A lysine, the only positively charged side chain in its patch of surface, stands beside a largely hydrophobic strand in pyruvate kinase from Enterobacteriaceae. The strand and a neighboring helix form the site for a nanobody of 124 residues. All structures and effects on binding described here are computed rather than measured, and may be mistaken.

The target sequence, which may cover just one domain of the enzyme, is: LPVSALTDKDRSDLDAALNAGVDWIAVSFVQRPEDVAEVKKIARGRASVMAKIEKPQAVARLGEIMEIADALMV

The starting nanobody is: QVQLQESGGGLVQAGESLRLSCAASGGTFSTYTMGWFRQAPGKEREFVASISWNGALEYAMDFVKGRFTISRDNSKNTLYLQMNSLKPEDTAVYYCAAVKSRIPPVSESSFDYWGQGTQVTVSS

The two are predicted to dock like this:
């Protein structure tokens, strides 16, 4: 589920999960730094965000993703 | 209507690893977001980890920090929990759970379908 495809309901559900106190969100299929940035914005420090690097688009922009994510997984 | 069956539990010594499996049948597994919960003796059932239907988002609680990894294989209709560096406090019945939702929930009341559980006992 790319972050750019999140519906209003998806965002509300994500906010509810964060309020319940999860410590880490791992985001798979990251393509662009914006995919990670949107999750970080919603999280607002409530959880750390890990980006799973699987797509060639993400590899091409890895430096930008590394600046945003709290951790990476390959 | 999906049916869930856990396996892989057992008695292990502290520091060892176990991999739990949850086999799904009677529905389309790839449409379900999945989670693992556990219940220790005398305690409430507590969230361990959850993973979205396509694996894009995973959540985990801090108390399982880096030791437990949730994963799924939609081609085998199976959810996994890899548990490393087990401690006696991990002793519990472990339950898998499912719901049709795009975003994984963390509350047990948000999951519709439950397995019977598998016992994990970690001795010191």
């Amino acid at each position: 589920l790319p972050v750019s495809a999140l519906t209003d309901k998806d965002r509300s559900d994500l906010d509810a999960a964060l309020n319940a106190g999860v410590d880490w969100i791992a985001v798979s299929f990251v393509q662009r730094p914006e995919d990670v940035a949107e999750v970080k914005k919603i999280a607002r420090g409530r959880a750390s965000v890990m980006a799973k690097i699987e797509k060639p688009q993400a590899v091409a922009r890895l430096g930008e993703i590394m600046e945003i994510a709290d951790a990476l997984m390959v | 209507q999906v049916q869930l069956q856990e396996s892989g539990g057992g008695l292990v010594q502290a520091g060892e690893s176990l991999r739990l499996s949850c086999a799904a049948s009677g529905g389309t597994f790839s449409t379900y977001t999945m989670g693992w919960f556990r219940q220790a003796p005398g305690k409430e059932r507590e969230f361990v980890a959850s993973i979205s239907w396509n694996g894009a988002l995973e959540y985990a609680m801090d108390f399982v920090k880096g030791r437990f990894t949730i994963s799924r294989d939609n081609s085998k209709n199976t959810l996994y929990l890899q548990m490393n560096s087990l401690k006696p406090e991990d002793t519990a019945v472990y339950y898998c759970a499912a719901v049709k939702s795009r975003i994984p929930p963390v509350s047990e009341s948000s999951f519709d379908y439950w397995g019977q559980g598998t016992q994990v006992t970690v001795s010191s």

Residues are numbered sequentially along each chain, not by an antibody scheme. The nanobody's CDR2 and adjoining framework run along the target strand, making backbone hydrogen bonds to Asp23, Ala26 and Ser28 and a salt bridge to the lysine, Lys52. CDR3 lies against the target helix from Asp10 to Ala20. Each step edits the current lead, initially this starting design, and is compared with it.

The first step, Y59A, is predicted to improve binding greatly. Tyr59 of CDR2 packs against the target's Leu14, Ala17, Val22 and Ile25, where helix meets strand, whereas alanine only grazes Val22, Trp24 and Ile25. Giving up hydrophobic contact is usually costly, so a plausible inference is that the ring crowds the interface and a methyl group lets the backbones settle together. This variant becomes the current lead.

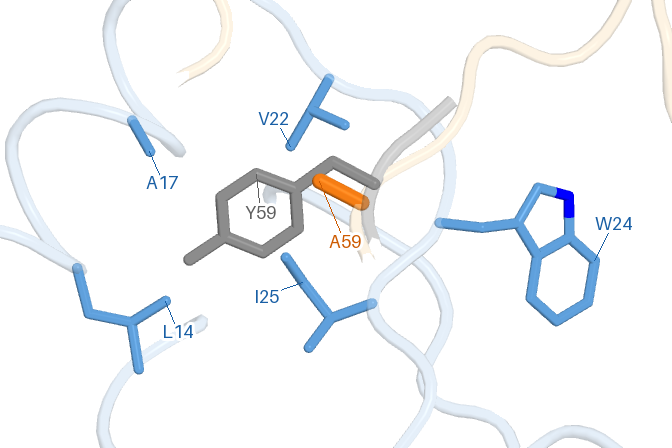
Y59A beside target Leu14, Ala17, Val22, Trp24 and Ile25, with the old side chain gray, the new one orange and target residues blue. The close-ups each come from a single predicted structure, whose polar contacts are dashed; the text counts only contacts that most of the models share.

The paired edits A56S+I103V rank better. In CDR2, Ser56 keeps alanine's backbone hydrogen bond to the target's Ser28 and its packing on Phe29. In CDR3, Val103 touches target Asp10, Asp13 and Leu14, as isoleucine does. The nanobody's Met61 gains contact with target Val22, which may reflect a closer fit, but neither edit can be credited alone. Both are carried forward.

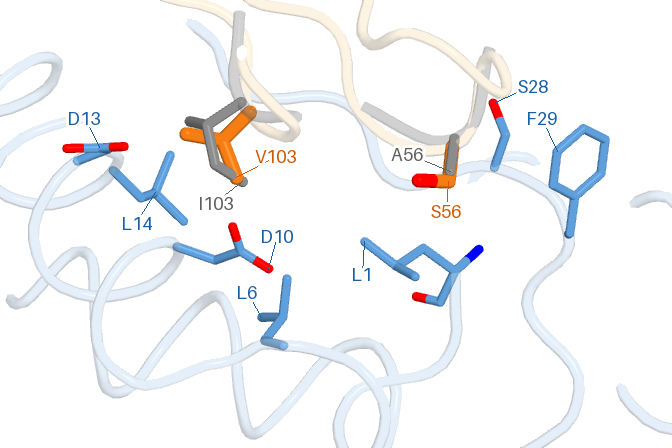
A56S+I103V among target residues including Asp10, Asp13, Leu14, Ser28 and Phe29.

G55V+S101R is expected to reduce affinity sharply. In the lead, the backbone of Gly55 in CDR2 hydrogen-bonds to target Ser28, and Ser101 in CDR3 lightly touches Asp13. The variant cannot be placed on the target with confidence, so there are no new contacts to read. Valine may restrict a turn that suits glycine, or arginine may be too large. The lead is unchanged.

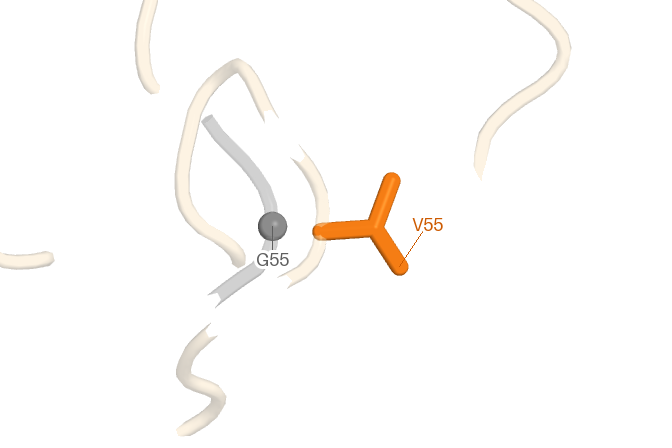
G55V, with no target residue near enough to be drawn.

Next comes E58R, which is computed to be unfavorable. Glu58 of CDR2 pairs its backbone with target Ala26, packs on that residue and forms the salt bridge with Lys52. Arginine preserves the Ala26 contacts and adds a hydrogen bond to Ser28, but brings a positive charge close to the lysine. The new bond apparently does not repay the exchange of attraction for repulsion, and glutamate stays.

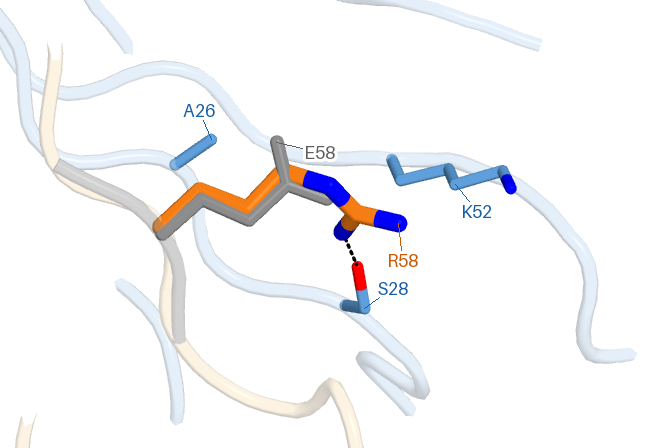
E58R with target Ala26, Ser28 and Lys52.

With L57A+E58L, the design ranks far worse, and no reliable model of the complex emerges. Alanine shortens the CDR2 side chain that packs on target Val27, while leucine removes the charge that pairs with Lys52. Weakening two adjacent anchors could explain the result, although their shares are unknown. Neither edit is kept.

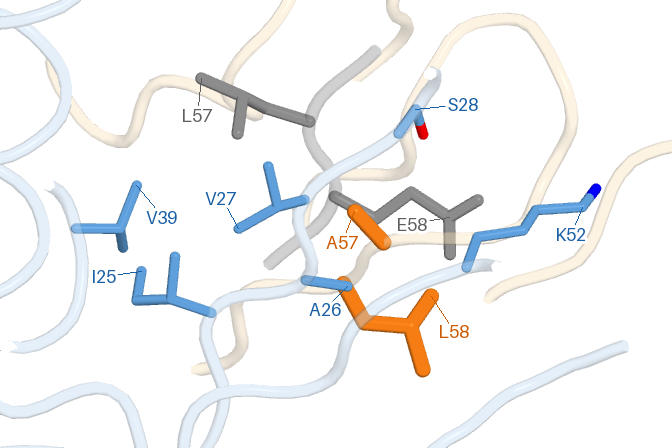
L57A+E58L near target residues including Ala26, Val27 and Lys52.

S56V leaves predicted binding about the same. Valine retains the backbone bond to target Ser28 and packs on Leu1 in place of Phe29. Since the main chain supplies the hydrogen bond, this position seems able to accept a small side chain with or without a hydroxyl. The current lead keeps serine.

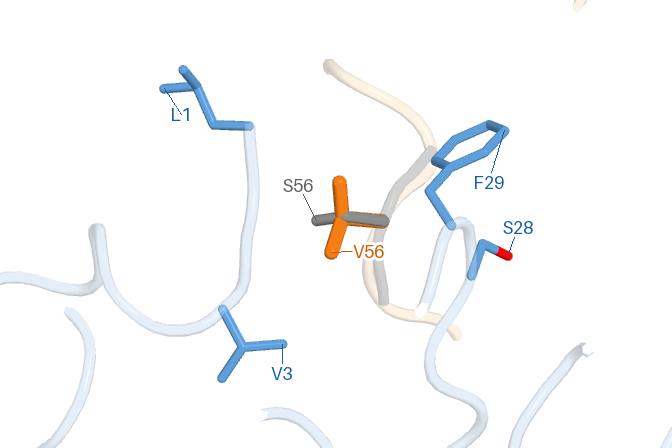
S56V with target Leu1, Val3, Ser28 and Phe29.

The step N54Q+A59L is predicted to impair binding severely. Asn54 of CDR2 only brushes the target's Leu1 and Phe29, whereas glutamine packs on Leu1. Leu59 packs on target Val22 and Ile25, and the nanobody's Asp62 no longer sits close to the like charge of target Asp23. These changes look helpful on paper. Renewed crowding at position 59 would agree with the tyrosine result, but glutamine may also contribute. Both edits are dropped.

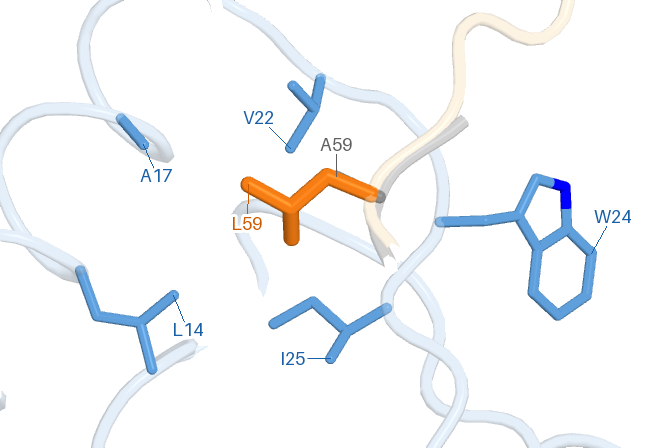
The A59L edit with target Leu14, Ala17, Val22, Trp24 and Ile25.

E58V+R102K is computed to be highly unfavorable, and the nanobody's placement becomes uncertain. In the lead, Arg102 of CDR3 forms a salt bridge with target Asp10, packs against it and hydrogen-bonds to the backbone of Ala5. Lysine keeps the charge but lacks the broad guanidinium group that can serve several partners at once, and Val58 cannot pair with target Lys52. Disturbing both salt bridges may be too much. The lead stands.

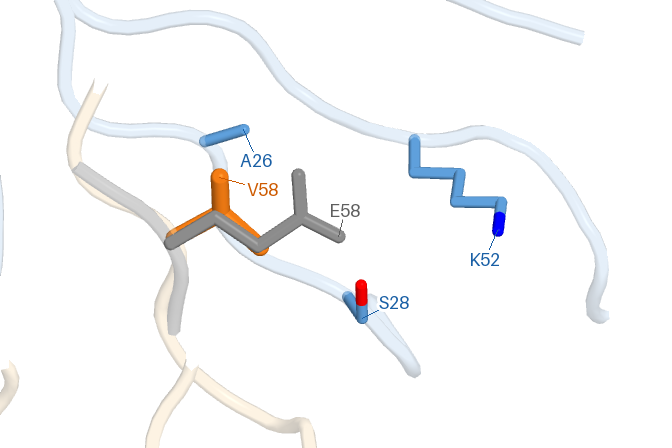
The E58V edit with target Ala26, Ser28 and Lys52.

A large loss of affinity is expected from G55N+S56N. Both CDR2 positions keep their backbone bonds to target Ser28. Asn55 packs on Phe29, while Asn56 gives up that contact and hydrogen-bonds to the backbone of Leu1. Farther along, the nanobody's Glu58 stops packing on target Ala26, and Met61 loses Val22. Added bulk in the turn may shift the whole paired segment, and the variant is set aside.

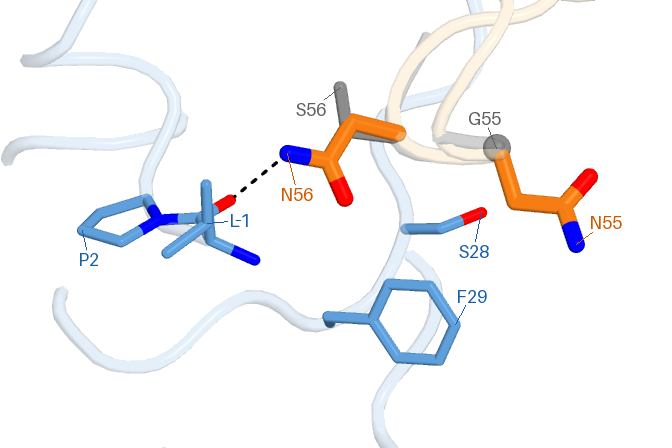
G55N+S56N with target Leu1, Pro2, Ser28 and Phe29.

L57W+E58I ranks level with the current lead. Where Leu57 packs only on target Val27, tryptophan also reaches Leu1, Val3, Leu6, Leu14, Ile25, Phe29 and Val39, and hydrogen-bonds to the backbone of Leu1. Ile58 keeps the backbone bond to Ala26 but loses its packing there and the Lys52 salt bridge. Elsewhere, the nanobody's Gly55 loses its bond to target Ser28, and Met61 shifts from Val22 to Asp23. Extensive hydrophobic burial may offset the losses, but with no net gain the pair is not adopted.

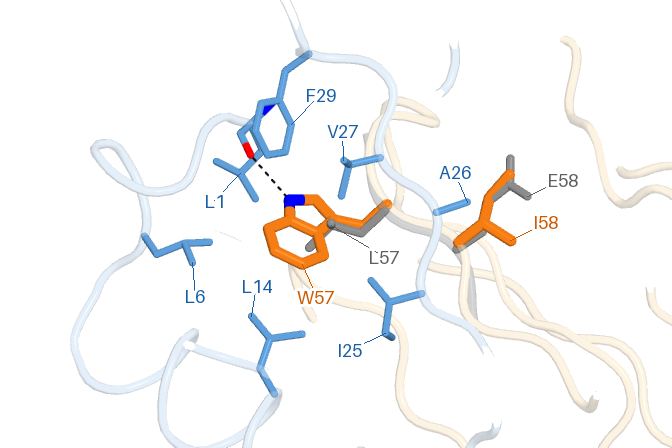
L57W+E58I amid target Leu1, Leu6, Leu14, Ile25, Ala26, Val27 and Phe29.

G55F, made alone, is predicted to impair binding. Phenylalanine keeps the backbone bond to target Ser28 and packs on Phe29, yet the nanobody again loses the packing of Glu58 on Ala26 and Met61 on Val22. The same losses accompany Asn55, suggesting that a side chain here gains local contact at the expense of the fit along the strand. Glycine is retained.

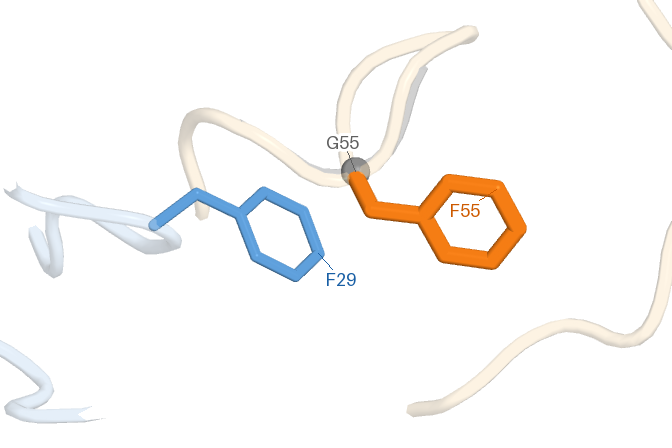
G55F beside target Phe29.

A59V ranks far worse. Valine turns alanine's light touch on target Val22 and Ile25 into firm packing, but the hydrogen bond from the nanobody's Asp62 to target Trp24 disappears. This single edit strengthens the inference drawn from tyrosine and leucine: even modest extra bulk at position 59 seems to disturb the neighboring framework contacts. Alanine remains in the lead.

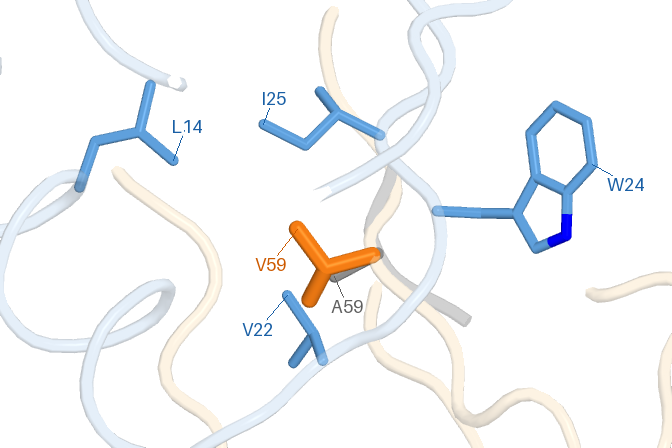
A59V with target Leu14, Val22, Trp24 and Ile25.

For E58I+S101N, the computed effect is strongly unfavorable. Ile58 keeps only the backbone bond to target Ala26, and Asn101 makes no lasting contact where serine grazes Asp13. Ile58 is tolerated alongside Trp57, which fits the idea that tryptophan compensates for the missing salt bridge, although Asn101 may carry its own cost here. Neither edit goes forward.

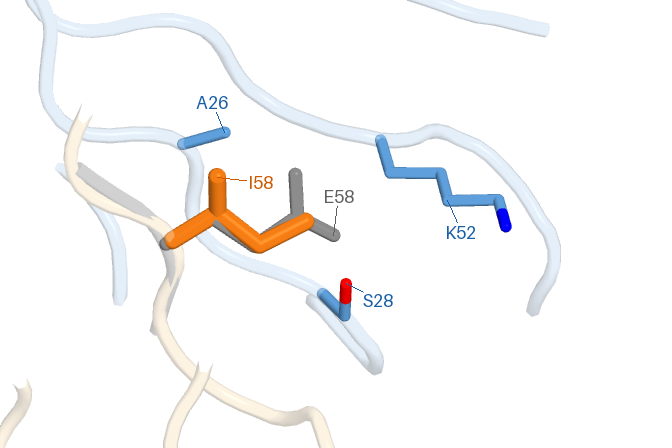
The E58I edit with target Ala26, Ser28 and Lys52.

In CDR3, P105A+S107A is expected to enhance affinity. Before and after, position 105 just brushes target Ala17 and position 107 just brushes Ala20, so direct contacts do not explain the gain. The nanobody's Ser101 acquires a hydrogen bond to target Asp13, while Glu58 loses its packing on Ala26. The loop may settle differently against the helix, though the two edits cannot be separated. This variant becomes the current lead.

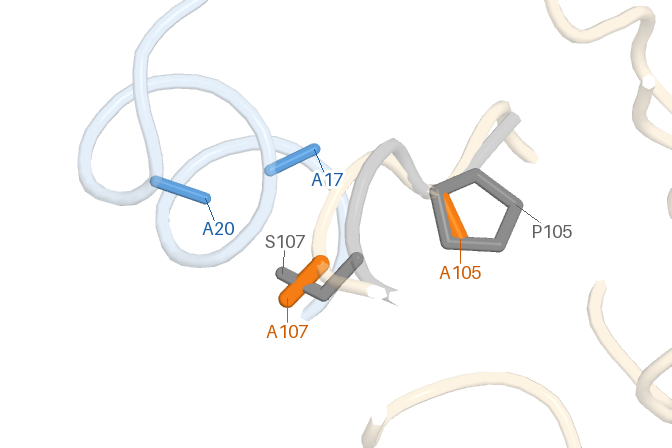
P105A+S107A with target Ala17 and Ala20.

L57I+E58L is predicted to weaken binding greatly and gives no dependable binding geometry. Isoleucine changes the shape of the side chain that meets target Val27 without adding tryptophan's reach, and Leu58 forfeits the salt bridge to Lys52. Probably nothing here makes up for the lost charge pair. The lead keeps Leu57 and Glu58.

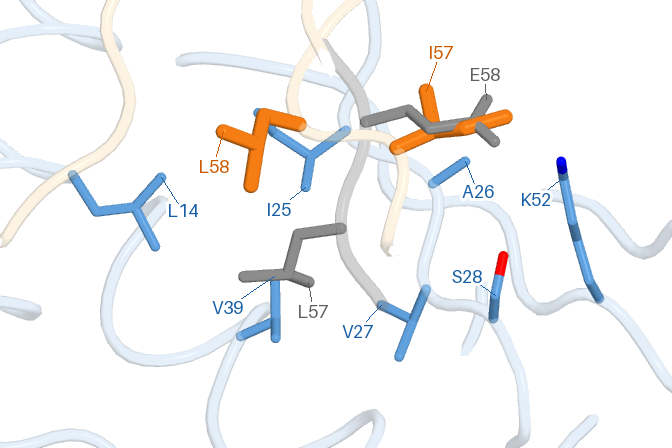
L57I+E58L, laid onto the lead's pose, near target residues including Ala26, Val27 and Lys52.

The combination S56V+S101R ranks far worse, also without a credible bound position. Val56 is neutral on its own in the preceding lead, so suspicion falls on Arg101, which replaces the serine now hydrogen-bonded to target Asp13. Arginine might seem a natural partner for aspartate, but both variants containing it fare badly, perhaps because it is too long for the space. The edits are discarded.

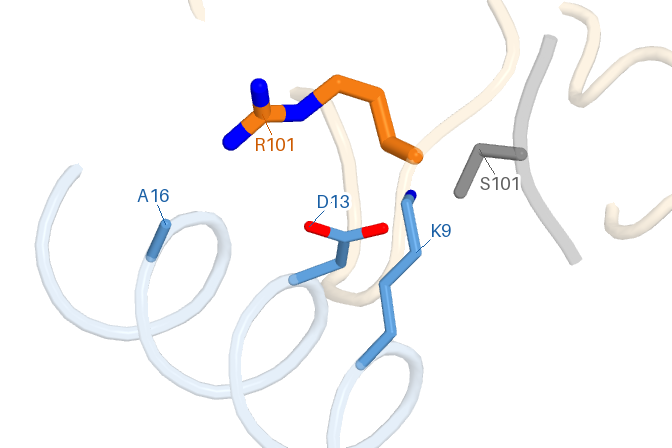
The S101R edit, laid onto the lead's pose, with target Lys9, Asp13 and Ala16.

R102L is expected to lower affinity substantially. Leucine still packs on target Asp10 but can form neither the salt bridge nor the hydrogen bond to the Ala5 backbone. The nanobody also loses the Ser101 bond to Asp13 and the Met61 contact with Val22, while its Trp53 gains packing on Leu1. Arginine's polar tip appears to anchor CDR3 in a way that packing cannot, and it stays.

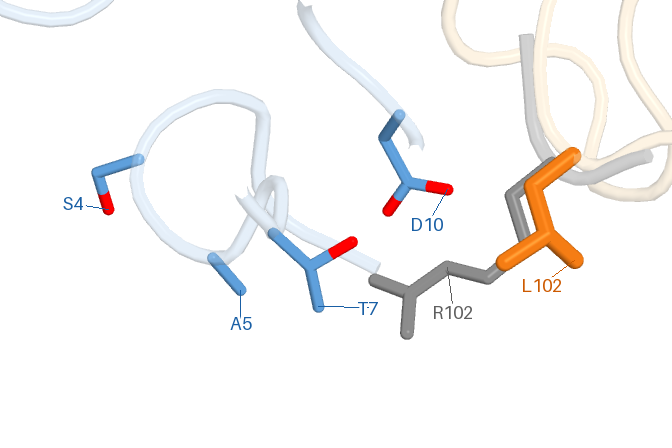
R102L with target Ser4, Ala5, Thr7 and Asp10.

W53Y is computed to be unfavorable by a wide margin. Trp53 of CDR2 has no persistent contact with the target, whereas tyrosine hydrogen-bonds to target Glu54. Meanwhile, the nanobody's Asp62 and Lys65 lose their contacts with target Trp24, and Ser101 loses its bond to Asp13. The new bond may draw the nanobody out of position, or tryptophan may support the loop's shape. The edit is not kept.

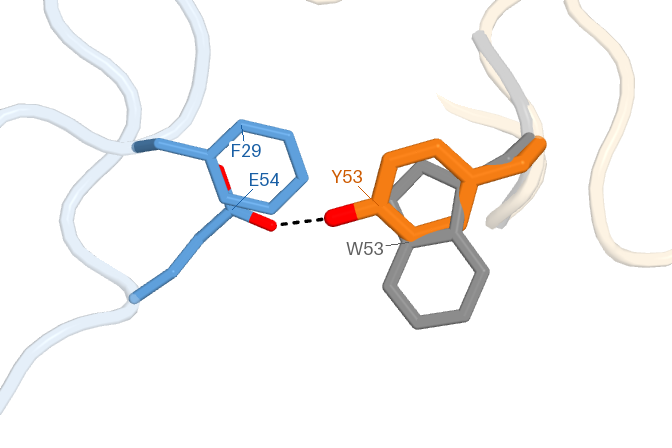
W53Y with target Phe29 and Glu54, the old binder laid onto the new pose.

The best design overall carries A56S+Y59A+I103V+P105A+S107A. It ranks far better than the start, and its interface is predicted with confidence.

Its sequence is: QVQLQESGGGLVQAGESLRLSCAASGGTFSTYTMGWFRQAPGKEREFVASISWNGSLEAAMDFVKGRFTISRDNSKNTLYLQMNSLKPEDTAVYYCAAVKSRVPAVAESSFDYWGQGTQVTVSS

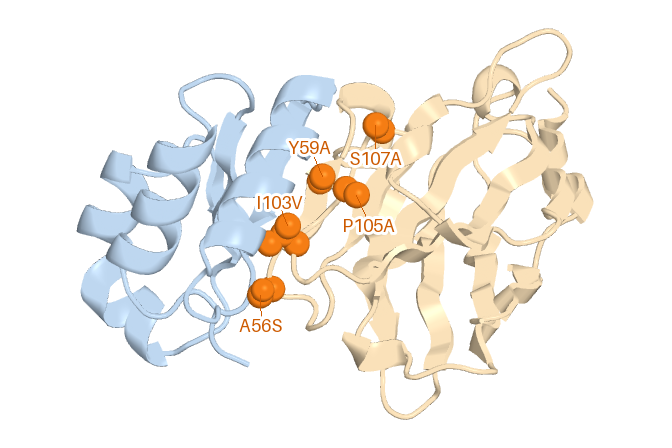
The final complex, with the target pale blue, the nanobody pale orange and the side chains that differ from the start as orange spheres.

For this target, the predictions favor a binder that pairs closely with the exposed strand, through backbone bonds from nanobody positions 56, 58 and 60 to target Ser28, Ala26, Trp24 and Asp23. Glycine at 55, a small residue at 56 and especially alanine at 59 suit that arrangement. Position 57 calls for a hydrophobic side chain against target Val27, and 58 for glutamate opposite Lys52, whose loss is tolerated only in the variant with Trp57. In the framework, Met61 packs on target Val22, Asp62 hydrogen-bonds to Trp24, and Lys65 packs on Trp24 and Met50.

Along the helix, the predictions favor arginine at 102 for target Asp10 and Ala5, serine at 101 for Asp13, valines at 103 and 106 against the helix face, and alanines together at 105 and 107. They argue against bulk at 55, 59 or 101, a positive charge at 58, a nonpolar replacement for Arg102, and tyrosine in place of Trp53. An added contact is a poor bargain here when it comes at the expense of the existing fit along the strand.